An antibody Fv against a HEPN domain-containing protein

The starting design is an antibody Fv whose heavy and light chains sit on a mostly helical surface of a HEPN domain-containing protein from Planctomycetota.

Target sequence: MPPWTSQDFLVIAAQRMHAADVLFQYGLYLDAAYIVGYAVECSLKALIMEHTAVEKRSQQLARITRGATMHRPETLVGILHGELGVQLPEKIVERFRRQSFAWSVDLRYETGRGDKNATEALFETARMIYEFVSQQLSGGSS

Starting design: VH: QVKLVESGGGVVQPGRSLRLSCEASGFTVSKYAMHWVRQAPGKGLEWVAVILRFTLITYYADSVKGRFTISRDNSKNTVFMQMDSLRAEDTAVYYCHRIDLDPERWTYYWGQGTLVTVSS VL: DIQMTQSPSTLSASVGDRVTITCRASQSISNYLAWYQQKAGKAPKLLIYKATTLESGVPSRFSGSGSETDFTLTISSLQPDDVATYYCQQVYTLRVTFGQGTKVEIK

The two are predicted to dock like this:
């Protein structure tokens, strides 16, 4: 069932983080990296939906769940910053600006076990974004 | 040098609670999944619980589910197990156990164990 | 849960005998199996991991074989120091289960 609310996307992000955590425990770093990238994507989509006006949410949902570019964190950050006027913390922005988040859906075609340290860096990015977004949603932005 | 030290065992009556601690040294506890394993006197080893390193998601053996809670305090480099509604069959030596399946080398560590006796 | 069935429960042999202990998993666990030795009052000591890899410092008379569901620990020439209880452990799943143990004694 496709996600409909900001909270639905955050639940999906948490599920992806859990799956990645299990994969990491078994030394499957490439698979963990691939899956955890979707935790980043879904956390950003949760924030987009939270800051989208109620009357526009159906259209926004259709937009962000379709199209190849909606798997790119820089595209989703662009929507937040440029269209919604929502600024992410500088420490999170730096991770995307410096290309330190080296993730794409093309990881699904790669072989091998992956790089443990690179995967840990993706995990940290996912944690930072998830925790920030989770606090925004649970804190009841005023 | 990796070391795991369990504490908090003792003699308690059925229905009471007890909290076990596992203090880690030589490594950072938040970098590994951590397990509890128990052994009743004269019996075999039985897995009890695990806490994952990143999400802190937990799994429990069916025999303890709903009664035991594994947790972690990173500032103390310590894993805990809160044991509520204790039963006589929970009497065992409780071990803290670390498993790391890194492709370079798999490692398995045990503490010395702490004895829990549940009797009236 | 993955059940680990270990046999025999008790084994009595003479010094110098070749000893085998078997462990069967209720489903395939690939090579995600460890063997332990445990002496009274002590924590388990790792002997073998990845089903066949000898842990550092373990005497070469110990060896492991098997994969998937059927695994064997072999002591090529039993020594008095080998009197202990032996356990297998699967680590294929997060719920890491053990065999019931094999007590090895000298006749």
């Amino acid at each position: 069932m496709p996600p409909w609310t900001s909270q639905d996307f955050l639940v999906i992000a948490a599920q992806r983080m859990h799956a990645a955590d299990v994969l990491f425990q078994y030394g499957l770093y490439l698979d963990a990296a691939y899956i955890v990238g979707y935790a980043v994507e879904c956390s950003l989509k949760a924030l987009i939906m939270e800051h989208t006006a109620v009357e526009k949410r159906s259209q926004q949902l259709a937009r962000i769940t379709r199209g190849a570019t909606m798997h790119r964190p820089e595209t989703l950050v662009g929507i937040l910053h440029g269209e919604l006027g929502v600024q992410l913390p500088e420490k999170i922005v730096e991770r995307f600006r410096r290309q330190s988040f080296a993730w794409s859906v093309d990881l699904r075609y790669e072989t091998g076990r992956g790089d443990k340290n690179a995967t840990e860096a993706l995990f940290e990015t996912a944690r930072m974004i998830y925790e920030f977004v989770s606090q925004q949603l649970s804190g009841g932005s005023s | 040098q990796v070391k795991l030290v369990e504490s908090g065992g003792g003699v308690v009556q059925p229905g009471r609670s007890l909290r076990l601690s596992c203090e880690a040294s030589g490594f950072t506890v938040s970098k590994y999944a951590m397990h509890w394993v128990r052994q009743a006197p004269g019996k075999g080893l039985e897995w009890v619980a695990v806490i994952l390193r990143f999400t802190l998601i937990t799994y429990y053996a069916d025999s303890v589910k709903g009664r035991f809670t594994i947790s972690r305090d990173n500032s103390k480099n310590t894993v805990f197990m809160q044991m509520d509604s204790l039963r006589a069959e929970d009497t065992a030596v409780y071990y803290c156990h670390r498993i790391d399946l890194d492709p370079e080398r798999w490692t398995y560590y045990w503490g010395q164990g702490t004895l829990v006796t549940v009797s009236s | 849960d993955i059940q680990m069935t270990q046999s025999p429960s008790t084994l009595s042999a003479s010094v110098g005998d070749r000893v085998t202990i078997t462990c069967r998993a209720s489903q395939s666990i690939s090579n995600y199996l460890a063997w332990y030795q445990q002496k009274a009052g002590k924590a388990p000591k790792l002997l073998i991991y990845k089903a066949t890899t000898l842990e550092s410092g373990v005497p070469s008379r110990f060896s492991g074989s098997g994969s998937e569901t059927d695994f064997t620990l072999t002591i090529s020439s039993l020594q008095p120091d080998d009197v202990a209880t032996y356990y297998c452990q699967q680590v294929y799943t997060l719920r890491v289960t053990f065999g019931q143990g094999t007590k090895v004694e000298i006749k």

Numbering is sequential along each chain. In CDR-H2, heavy L52, F54 and T55 gather around target D21, while heavy R53 pairs with target E120. CDR-H3 reaches target Y29, R113 and K116. Target Y26 lies among heavy L101, light Y32 and light L94, and hydrogen-bonds to the CDR-L3 backbone. All structures, gains, losses and neutral effects described here are computed, not measured.

The first candidate, heavy L52H + heavy F54K + light Y92V, is predicted to bind far worse and is set aside. Heavy F54 originally lies against target M17, D21, F123 and R127. Lysine may suit this partly nonpolar patch poorly, especially beside an arginine, but the variant cannot be placed reliably and no single substitution can be blamed.

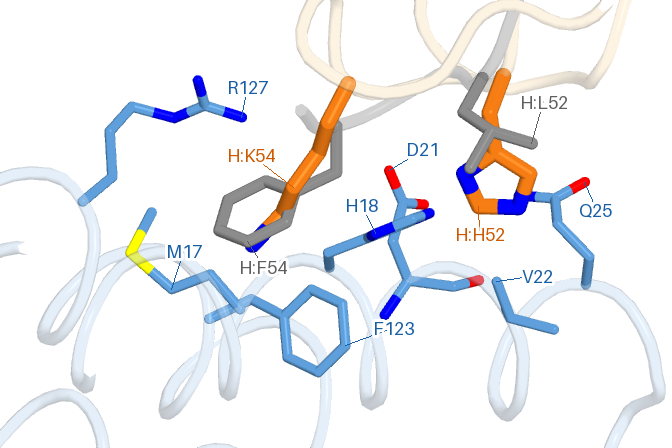
Heavy F54K + L52H are overlaid on the earlier pose near target M17, D21, F123 and R127, with old side chains gray, new ones orange and target residues blue. Each close-up shows one of several predicted models, with close polar atoms joined by dashes; only those that persist from model to model count as bonds in the text.

With heavy F54G + heavy D102N + light Y32F, predicted affinity is far lower, and the pose is uncertain. Glycine removes the ring that meets target F123, while asparagine lacks the charge that pairs heavy D102 with target K116. Either loss could matter, as could removing the light Y32 hydroxyl.

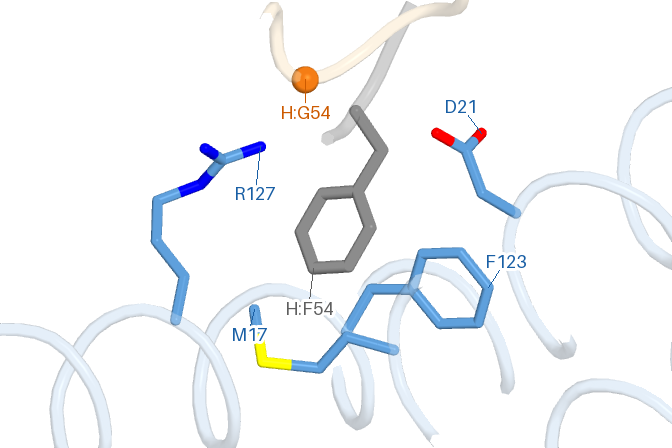
Heavy F54G is overlaid on the earlier pose beside target M17, D21, F123 and R127.

Light Y92K is predicted to improve binding and gives the best design so far. Both residues hydrogen-bond to target Y26 through the backbone, so the local contact does not explain the gain. Elsewhere, heavy R53 settles against target E120, and heavy F54 trades its contacts with target M17 and R127 for one with F24.

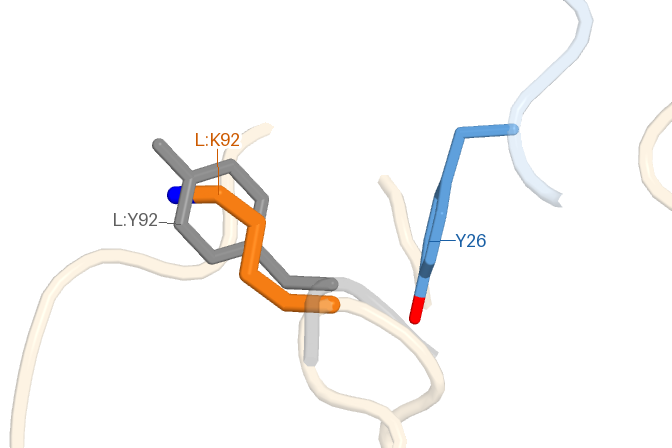
Light Y92K is shown beside target Y26.

Heavy R105K is predicted to be tolerated, with essentially no change, and is not carried forward. This CDR-H3 position stays positive and has no lasting contact with the target in either form, which probably explains the indifference.

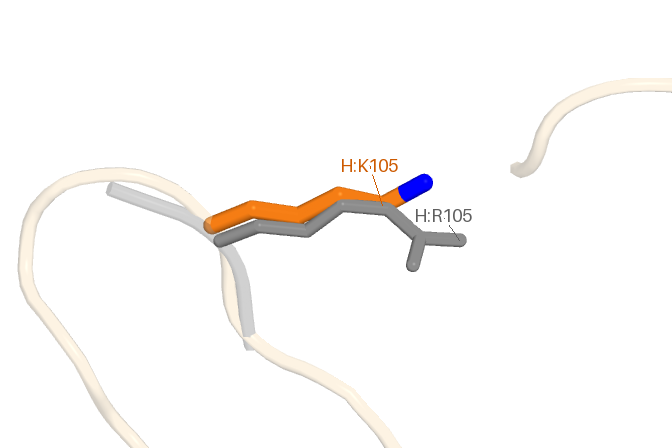
Heavy R105K is shown with no target residue near enough to draw.

Heavy F54A + I57F + L101R is predicted to be severely damaging. Alanine gives up the ring touching target D21, F24 and F123, phenylalanine adds bulk beside target H18, and arginine puts charge where leucine meets target Y26. Any of these could be responsible, since no dependable binding geometry emerges.

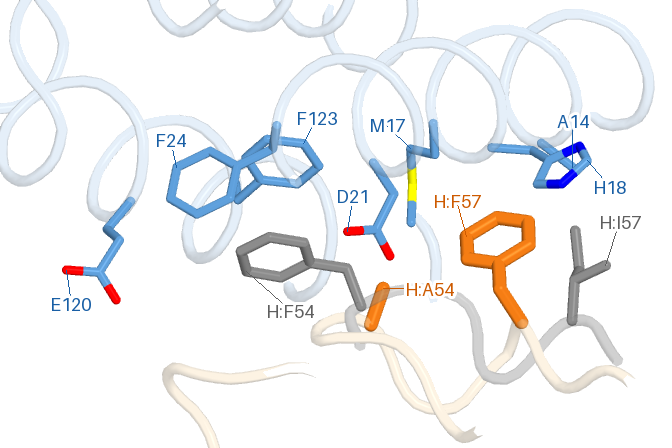
Heavy F54A + I57F appear near target H18, D21, F24 and F123.

Heavy R53L + Y59W + L101A is predicted to diminish binding greatly. Leucine cannot keep the salt bridge to target E120, tryptophan replaces a hydrogen-bonding partner of target H18, and alanine offers target Y26 less surface. These are plausible costs, although the new contacts remain unresolved.

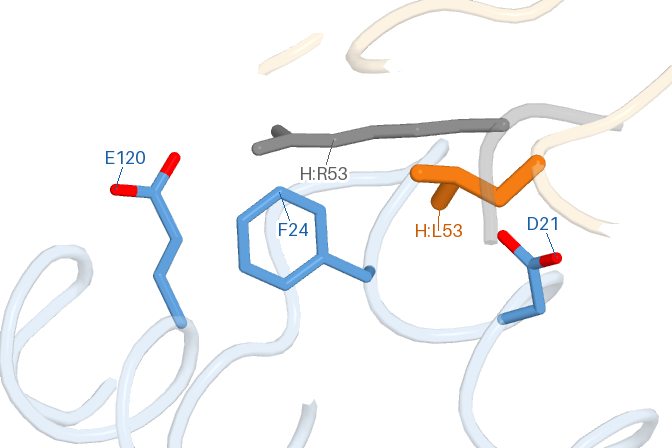
Heavy R53L is overlaid on the earlier pose near target D21, F24 and E120.

Heavy I57V + T107S + Y108F is predicted to boost binding, and joins light K92 in the best design so far. Valine still rests against target H18 despite being one carbon smaller. The two CDR-H3 positions have no stable target contact before or after. The contacts reveal neither the cause nor which substitution helps.

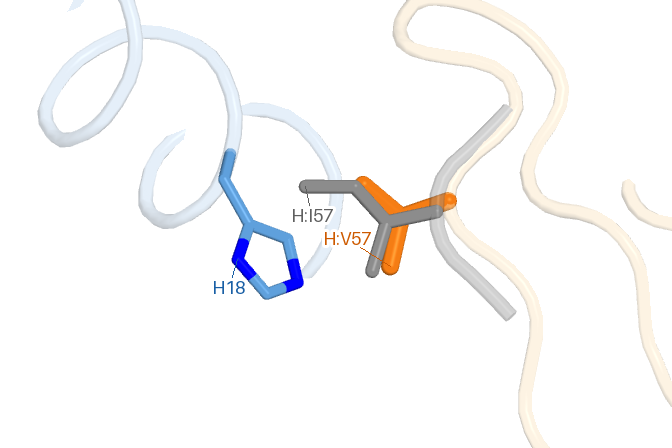
Heavy I57V is shown beside target H18.

The reversion light K92Y is predicted to impair binding, so lysine stays. The backbone hydrogen bond to target Y26 again persists. Lysine is thus favored over tyrosine in two backgrounds, perhaps through an indirect effect on the loop.

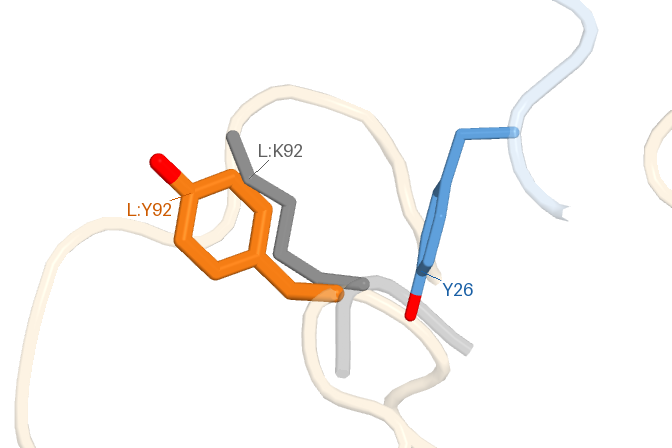
Light K92Y is shown next to target Y26.

For heavy E104D + light Y32W + light V91D, predicted affinity is lower. In the best design so far, heavy E104 forms a salt bridge with target R113, and aspartate keeps it. Light W32 still lies against target Y26, and light D91 retains the backbone hydrogen bond to it. No lost contact explains the decline, though a new charge near that ring may be costly.

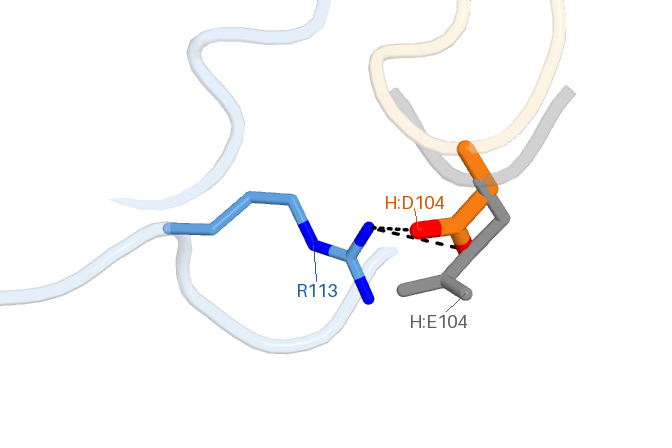
Heavy E104D appears beside target R113.

Heavy L52Y + T55P + E104D is predicted to bind much worse, and its placement is unclear. Heavy T55 hydrogen-bonds to target D21 through both side chain and backbone, whereas proline has neither a hydroxyl nor an amide hydrogen. That loss is a likely contributor, but tyrosine could also crowd the same site.

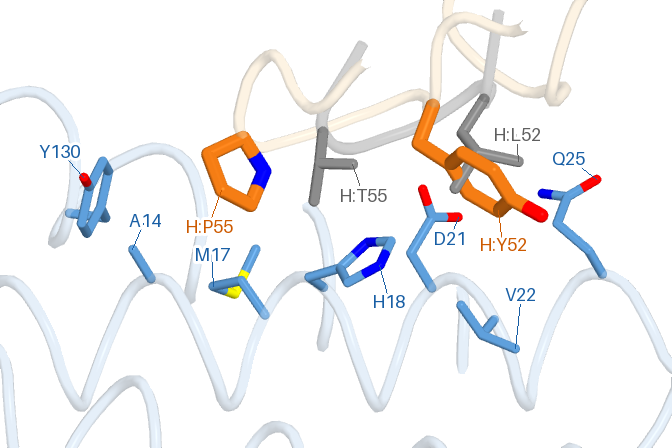
Heavy L52Y + T55P are shown among target M17, H18, D21, V22 and Q25.

Heavy D102R + heavy P103G + light K92I is predicted to impair binding severely. Heavy D102 hydrogen-bonds to target Y29 and pairs with target K116. Arginine instead spreads across target F24, Q25, G27 and Y29, bringing its positive charge close to that lysine. Glycine loses the proline's contacts with target G27, Y29 and R113, and the heavy E104 salt bridge disappears. Light I92 keeps its backbone bond. New contacts from heavy A33 and R53 to target Q25 apparently cannot compensate.

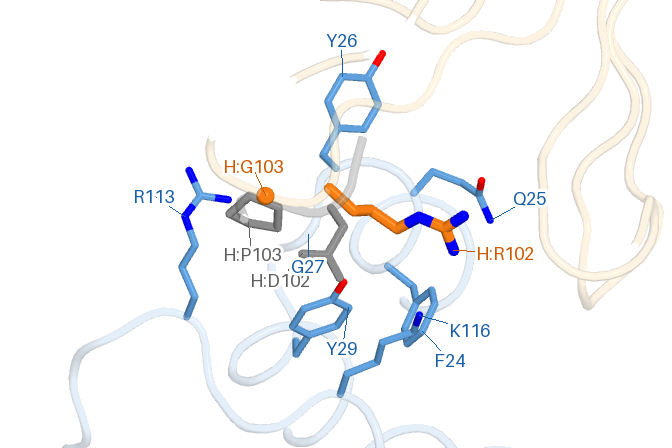
Heavy D102R + P103G appear near target F24, Q25, G27, Y29, R113 and K116.

Predicted affinity is much lower for heavy V57S + heavy L101Y + light K92V. Serine offers less nonpolar surface to target H18, and tyrosine may fit poorly where leucine meets target Y26. Without a trustworthy model of the complex, both explanations are tentative.

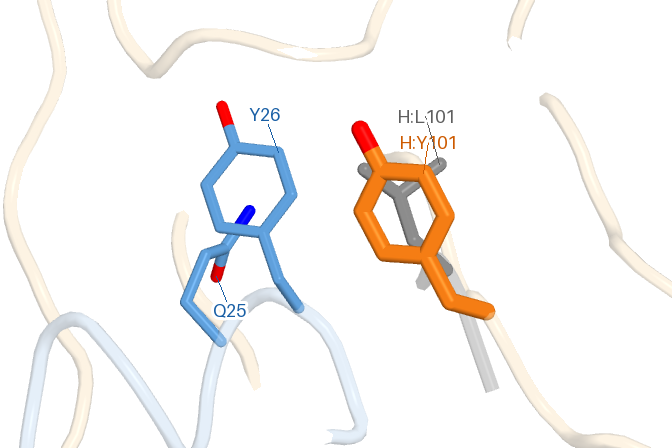
Heavy L101Y is shown near target Q25 and Y26.

Heavy V57T + heavy P103V + light Y32L is predicted to be highly damaging, leaving the binding mode undefined. Threonine adds polarity beside target H18, and leucine removes an aromatic partner of target Y26. Losing proline may also loosen CDR-H3 where it meets target G27, Y29 and R113.

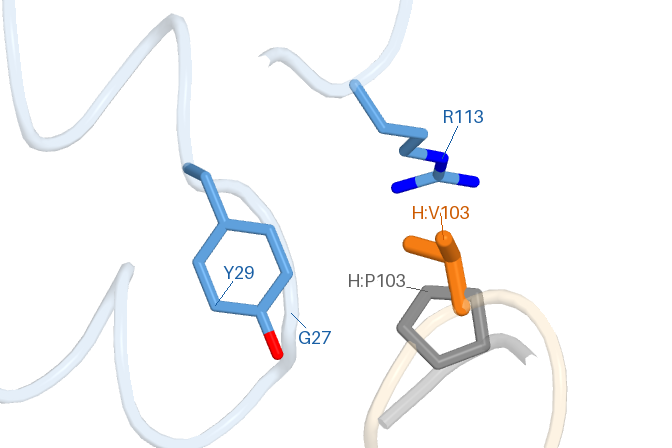
Heavy P103V is shown with target G27, Y29 and R113.

Heavy L56G + V57I + L101F is predicted to bind worse and is not kept. Heavy position 56 only grazes target D21 either way, and the other two positions still meet target H18 and Y26. However, the salt bridge from heavy E104 to target R113 is lost, suggesting a shift in CDR-H3.

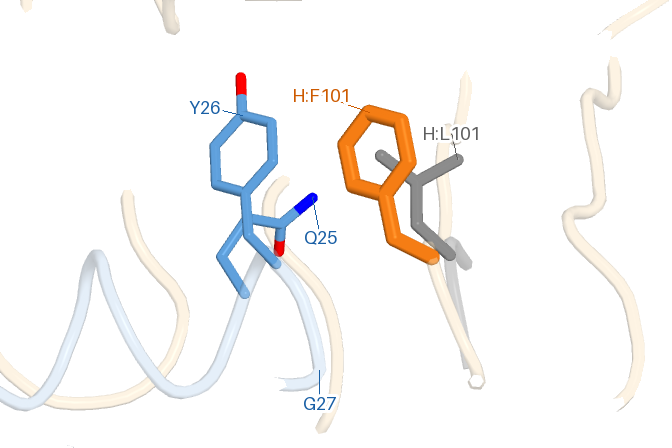
Heavy L101F appears beside target Q25, Y26 and G27.

The best design overall carries heavy I57V + T107S + Y108F together with light Y92K. It is predicted to bind far better than the start, with moderate confidence in the modelled interface.

Final design: VH: QVKLVESGGGVVQPGRSLRLSCEASGFTVSKYAMHWVRQAPGKGLEWVAVILRFTLVTYYADSVKGRFTISRDNSKNTVFMQMDSLRAEDTAVYYCHRIDLDPERWSFYWGQGTLVTVSS VL: DIQMTQSPSTLSASVGDRVTITCRASQSISNYLAWYQQKAGKAPKLLIYKATTLESGVPSRFSGSGSETDFTLTISSLQPDDVATYYCQQVKTLRVTFGQGTKVEIK

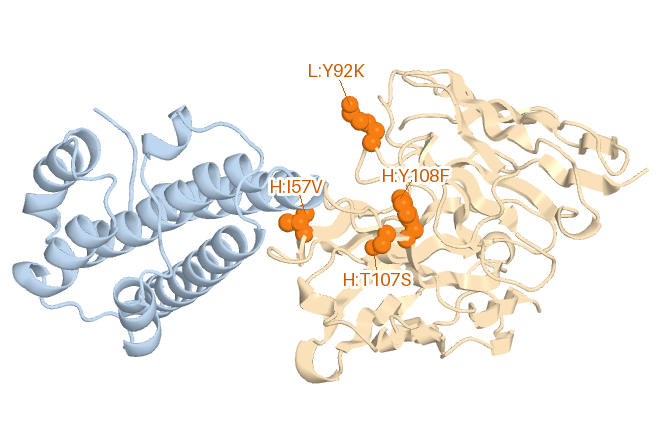
The final complex shows the target in pale blue, the binder in pale orange and the side chains that differ from the start as orange spheres.

The predictions favor a binder that surrounds target D21 and Y26 and complements the nearby charges. Around target D21, that means leucine at heavy 52, an aromatic ring at heavy 54 and a hydrogen-bonding threonine at heavy 55, with heavy V57 and Y59 meeting target H18. Target Y26 is served by heavy L101, light Y32, light L94 and the CDR-L3 backbone, with lysine preferred to tyrosine at light 92. Positive heavy R53 matches target E120, while acidic heavy D102 and E104, flanking the rigid P103, match target K116 and R113.

The predictions disfavor removing the heavy F54 ring, replacing heavy L101 or P103, putting proline at heavy 55 or placing positive charge beside target K116. These cautions all come from combined substitutions, so the cost of each alone remains an inference.